Engineer: The target is a plasmid stabilization protein from Flavobacterium.

Target sequence: MKTVWTRFAVENLKNIYIYFLEIAGPAVASKIRNGIVAESKKISKQPLSGQIQESLLSLRQEHRYIIKGHYKVIYRIINEEVVITDVFDTRQHPSKMNDDNRKL

Starting minibinder sequence: NENTRITSDDVIALEKKLGPAAAIAASDLIFFILDNGGELTKAELRKYAEEEKDPKLKAFKERLLRAV

Analyst: All structures and outcomes here are computed predictions, not experimental measurements.

Engineer: The first round changes binder Leu18 to Phe, in helix 1, where the leucine has no steady contact with the target. Is that likely to make the binder stickier?

Analyst: Yes, likely stickier, so this becomes the template, the best design so far on which new substitutions are made. Phe18 makes no lasting contact either, so contacts don't explain the gain.

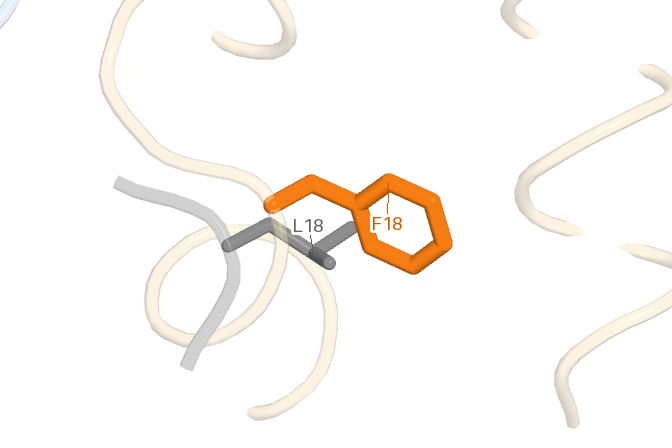
Leu18 to Phe, with the old side chain gray and the new one orange; target residues, blue in close-ups, are too distant to appear. Here and below, any dashes link polar atoms that lie close in one sampled model; the text counts only contacts that most of the models share.

Engineer: Binder Leu34, in helix 2, rests against target Trp5. Rate Leu34 to Arg: helps, hurts, or neutral?

Analyst: It hurts predicted binding badly. The binder adopts a different pose, with Arg34 forming salt bridges to target Asp86 and Asp99, touching Leu104 and sitting near the like charge of Lys96. A charged group probably suits the Trp5 patch poorly. Leu34 stays.

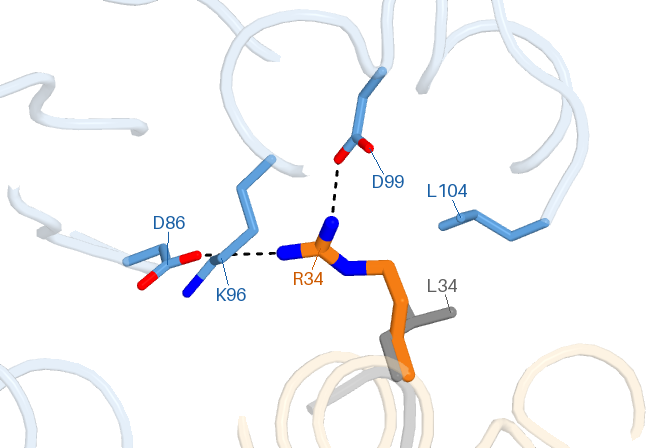
Leu34 to Arg, with the old binder laid onto the new pose, near target Asp86, Lys96, Asp99 and Leu104.

Engineer: Binder Ile12 touches target Asn34, Pro20 grazes Pro26, and Phe31 lies against Val10, Leu13, Lys14, Tyr17 and Arg33. Any binding benefit from Ile12 to Leu, Pro20 to Tyr and Phe31 to Tyr together?

Analyst: None. The set is a large predicted liability and is dropped. The binder can't be placed reliably. Burying a hydroxyl at position 31 may be costly, but no single substitution can be blamed.

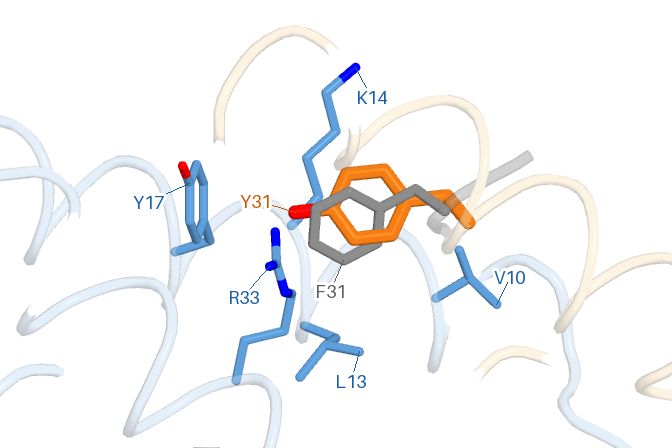
Phe31 to Tyr beside target Val10, Leu13, Lys14, Tyr17 and Arg33.

Engineer: In binder helix 1, Ile12 touches target Asn34 and Lys16 brushes it, while Glu15 hydrogen-bonds to Ser30 and pairs with Arg33. Are Ile12 to Asn, Glu15 to Val and Lys16 to Ser likely to make it stickier?

Analyst: No, likely far less sticky, so the template stands. Asn12 hydrogen-bonds to target Asn34, but Val15 and Ser16 have no steady partners, and binder Asp9 stops resting against target Lys41. Losing the glutamate's bonds plausibly contributes.

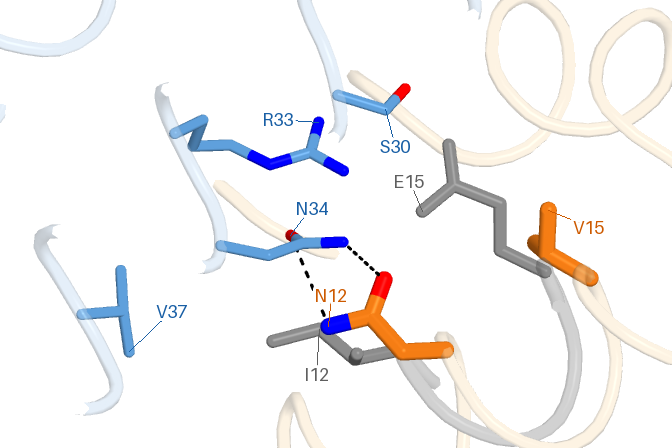
Ile12 to Asn and Glu15 to Val near target Ser30, Arg33, Asn34 and Val37.

Engineer: Binder Asp35, in helix 2, forms a salt bridge with target Arg7. How does Asp35 to Phe rate?

Analyst: It is predicted to hurt greatly and isn't kept. The ring lies against target Thr6 and Arg7, and helix 1 gains hydrogen bonds. Trading a charge pair for a bulky ring may cost more than those contacts return.

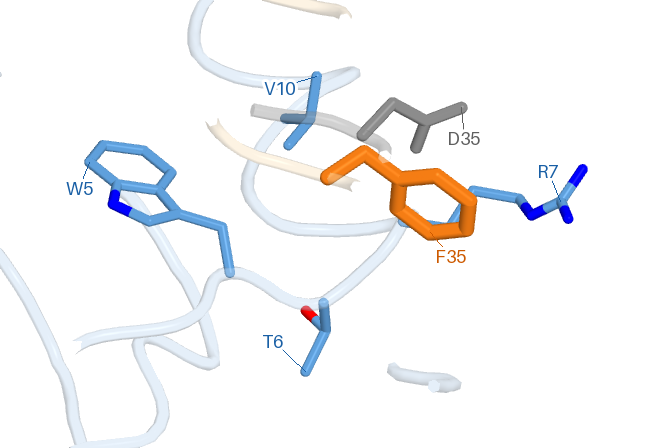
Asp35 to Phe beside target Trp5, Thr6, Arg7 and Val10.

Engineer: Binder Phe31, in helix 2, covers target Val10, Leu13, Lys14, Tyr17 and Arg33. Any benefit from Phe31 to Gln alone?

Analyst: None. It's a major predicted liability, so Phe31 stays. Of those partners, glutamine keeps only Val10 and Lys14. A polar amide is probably a poor cover for this largely nonpolar patch.

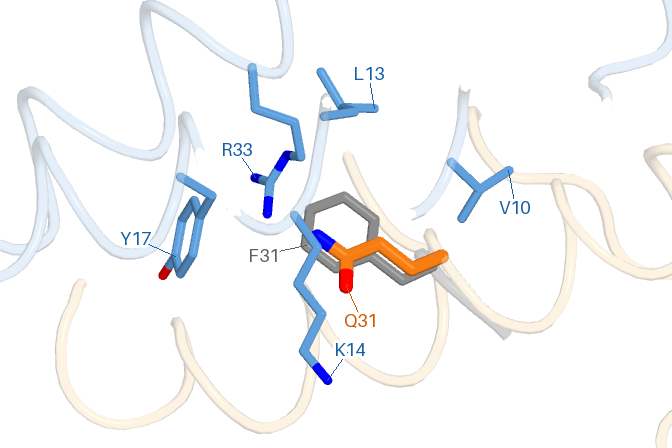
Phe31 to Gln among target Val10, Leu13, Lys14, Tyr17 and Arg33.

Engineer: Back to binder Asp35, the partner of target Arg7. Is Asp35 to Leu likely to add stickiness?

Analyst: No, likely about unchanged, and the template keeps aspartate. Leucine leans on target Arg7 and Val10, apparently making up for the salt bridge. That suggests phenylalanine's trouble here is size or shape more than lost charge.

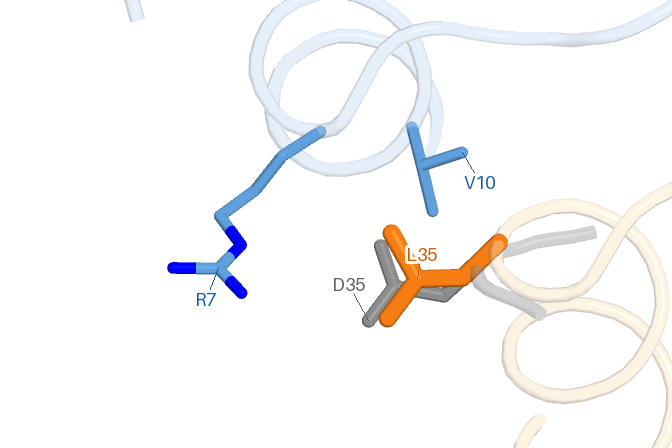
Asp35 to Leu beside target Arg7 and Val10.

Engineer: Binder Glu15 bonds to target Ser30 and Arg33, Ile24 skims Tyr17, and Phe31 covers the patch around Leu13. Rate Glu15 to Gln, Ile24 to Leu and Phe31 to Ala together.

Analyst: They hurt severely in the prediction and are discarded. Gln15 hydrogen-bonds to target Tyr17, Ser30 and Arg33, and Leu24 reaches Leu21, but Ala31 only grazes Val10. The uncovered patch and the lost salt bridge to Arg33 are both plausible causes.

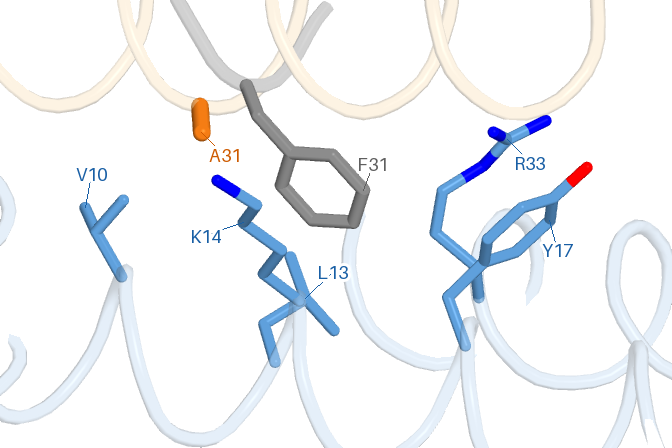
Phe31 to Ala facing target Val10, Leu13, Lys14, Tyr17 and Arg33.

Engineer: Binder Ala23, in helix 2, sits against target Pro26. Any binding benefit from Ala23 to Pro?

Analyst: None. Predicted binding is far worse, so alanine stays. Proline still touches target Pro26, and contacts don't explain the drop. Its rigid ring and missing backbone NH may strain the helix.

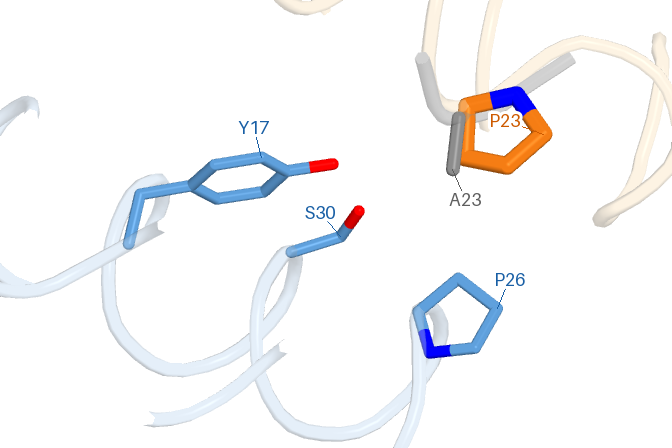
Ala23 to Pro near target Tyr17, Pro26 and Ser30.

Engineer: Binder Asp9, in helix 1, lies against target Lys41 and forms a salt bridge with it. Is Asp9 to Arg likely to make the binder stickier?

Analyst: No, likely much less sticky, so Asp9 remains. Arginine hardly meets target Lys41, presumably because an attracting pair has become two positive charges.

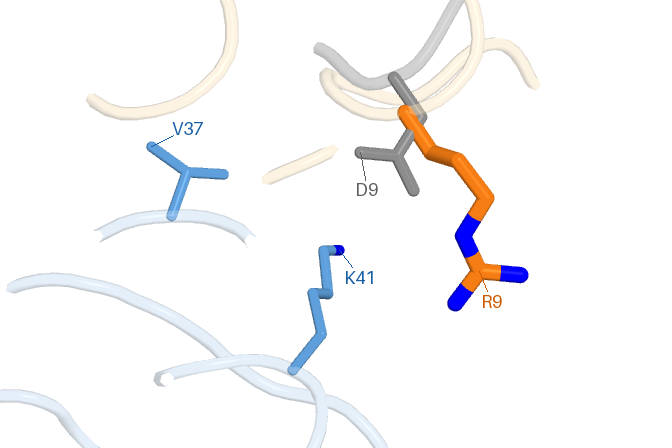
Asp9 to Arg near target Val37 and Lys41.

Engineer: Along binder helix 2, Ala23 touches target Pro26, Ile24 skims Tyr17, and Phe31 spans Val10, Leu13, Lys14, Tyr17 and Arg33. Rate Ala23 to Ser, Ile24 to Val and Phe31 to Leu.

Analyst: The set helps predicted binding, and all three join Phe18 in the template. Ser23 stays against target Pro26 and hydrogen-bonds to its backbone, to Tyr17 and to Ser30. Val24 touches target Leu21, and both new residues make backbone hydrogen bonds with Tyr17. Leu31 retains target Val10, Leu13 and Lys14. The added bonds may supply the gain while leucine keeps the patch covered, but the credit can't be divided.

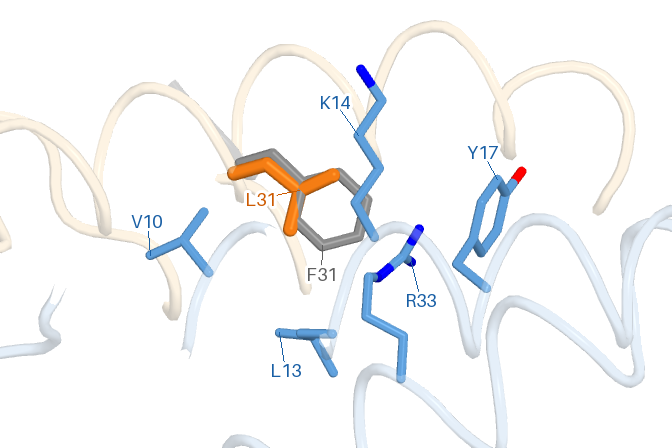
Phe31 to Leu among target Val10, Leu13, Lys14, Tyr17 and Arg33.

Engineer: Binder Glu15 now bonds to target Ser30, Arg33 and Asn34, Pro20 rests on Pro26 and Ala27, and Asp35 pairs with Arg7 and touches Val10. Any benefit from Glu15 to Phe, Pro20 to Lys and Asp35 to Thr?

Analyst: None. They're a heavy predicted liability and are dropped. No dependable placement emerges. Removing two acids and adding a lysine probably suits this positively charged surface badly.

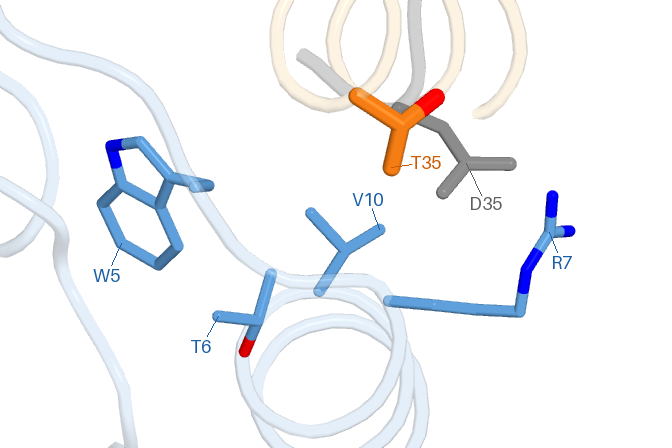
Asp35 to Thr beside target Trp5, Thr6, Arg7 and Val10.

Engineer: Binder Ile12 contacts target Asn34 and Val37. Is Ile12 to Thr likely to make it stickier?

Analyst: No, likely much the same, so Ile12 stays. Threonine keeps target Asn34 and loses Val37, suggesting that the latter contact adds little.

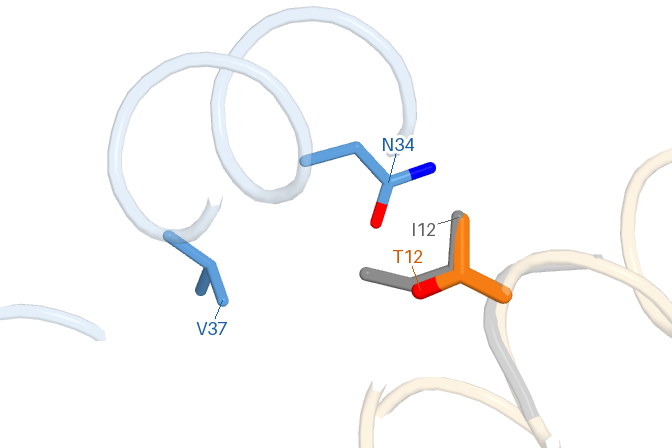
Ile12 to Thr beside target Asn34 and Val37.

Engineer: Binder Asp9 pairs with target Lys41. In helix 2, Ser27 sits against target Tyr17 and Arg33, hydrogen-bonding to the arginine, which binder Ile30 also touches. Rate Asp9 to Glu, Ser27 to Arg and Ile30 to Leu.

Analyst: They're predicted to hurt greatly, and the template holds. The binder's position becomes uncertain. Arg27 could crowd and repel target Arg33, though this round doesn't isolate it.

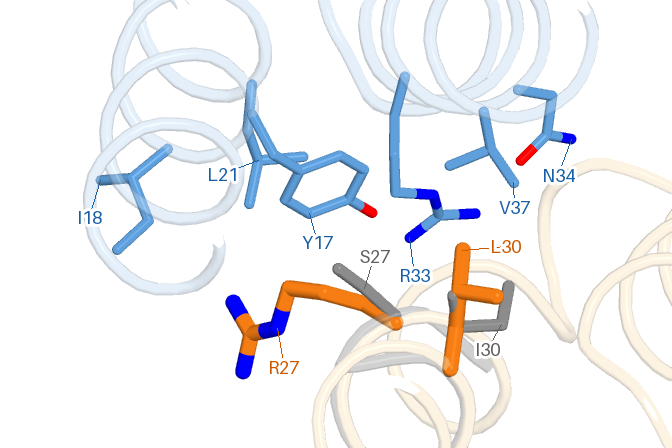
Ser27 to Arg and Ile30 to Leu near target Tyr17, Leu21, Arg33 and Val37.

Engineer: Binder Ile12 touches target Asn34 and Val37, Glu15 bonds to Ser30, Arg33 and Asn34, and Ser23 bonds to Tyr17, Pro26 and Ser30. Any benefit from Ile12 to Leu, Glu15 to Arg and Ser23 to Lys?

Analyst: None. They're a serious predicted liability and aren't kept. With no trustworthy arrangement, the reasons are tentative: Arg15 may repel target Arg33, and lysine may be too long for the serine's niche.

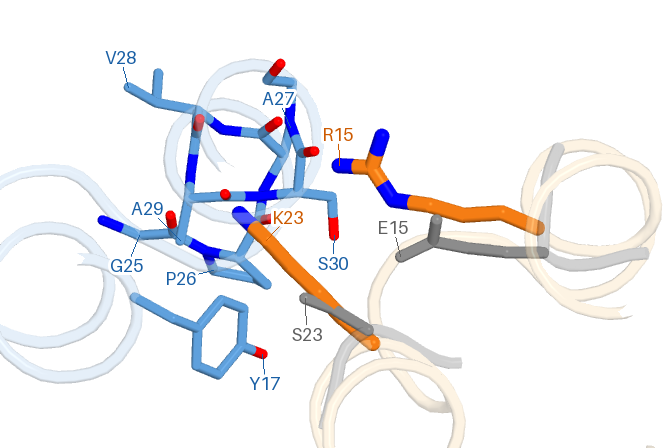
Ser23 to Lys and Glu15 to Arg, laid onto the earlier design's pose, near target Tyr17, Pro26, Ala27 and Ser30.

Engineer: Binder Ser27 nestles against target Tyr17 and hydrogen-bonds to Arg33. Is Ser27 to Tyr likely to make the binder stickier?

Analyst: No, likely far less sticky, so serine stays. Tyrosine reaches target Val10, Leu13, Lys14, Tyr17 and Arg33 but loses the hydrogen bond. Binder Pro20 also parts from target Pro26, and Asp35 from Val10, so the ring may wedge helix 2 away.

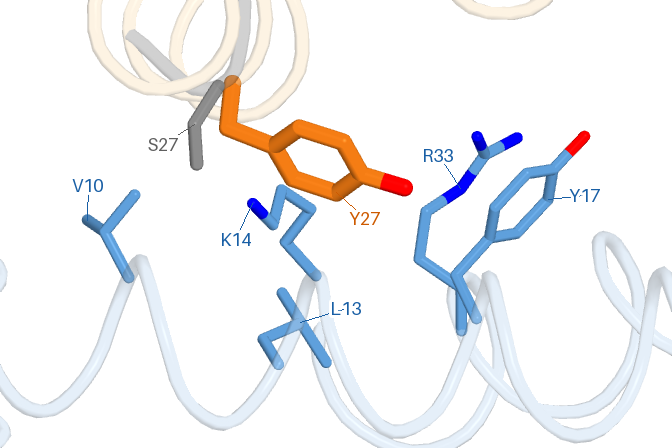
Ser27 to Tyr, with the old binder laid onto the new pose, among target Val10, Leu13, Lys14, Tyr17 and Arg33.

Engineer: Binder Asp9 pairs with target Lys41, Glu15 bonds to Ser30, Arg33 and Asn34, and Val24 meets Tyr17 and Leu21. Do Asp9 to Glu, Glu15 to Asp and Val24 to Pro help, hurt, or neither?

Analyst: They hurt predicted binding sharply and are dropped. Glu9 touches target Lys41 without a salt bridge, Asp15 keeps only the bridge to Arg33, and Pro24 merely brushes Tyr17. Binder Ser23 also loses target Pro26. The acids' lengths may matter, or proline may disturb the helix.

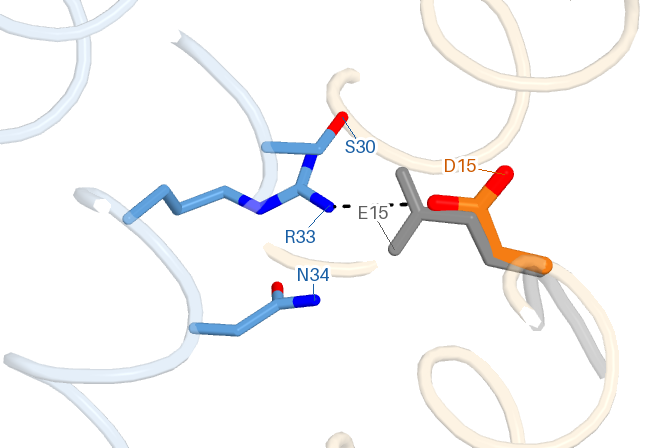
Glu15 to Asp near target Ser30, Arg33 and Asn34.

Engineer: Which design comes out best overall?

Analyst: The template carrying Leu18 to Phe, Ala23 to Ser, Ile24 to Val and Phe31 to Leu. It is predicted to bind far better than the start, with a confidently modelled interface.

Final sequence: NENTRITSDDVIALEKKFGPAASVAASDLILFILDNGGELTKAELRKYAEEEKDPKLKAFKERLLRAV

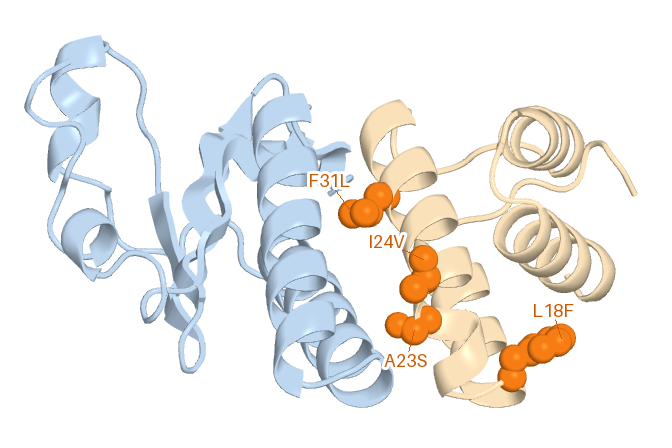
The final complex, with the target pale blue, the binder pale orange and side chains that differ from the start as orange spheres.

Engineer: What does this target want from a binder?

Analyst: The predictions favor acids on binder helix 1 facing the target's positive charges: Asp9 for Lys41, and probably Glu15 for Arg33, Ser30 and Asn34. On helix 2 they favor nonpolar side chains, with Leu or Phe at 31 over target Val10, Leu13 and Lys14, and Leu34 against Trp5. Smaller residues suit the area around target Tyr17, where binder Ser23 and Ser27 supply hydrogen bonds and Val24 meets target Leu21. Binder Phe18 is favored without any steady contact, while position 12 tolerates Thr and position 35 tolerates Leu.

They disfavor arginine at binder positions 9 and 34, proline at 23, glutamine at 31, and bulky rings at 27 and 35, even where those rings add contacts.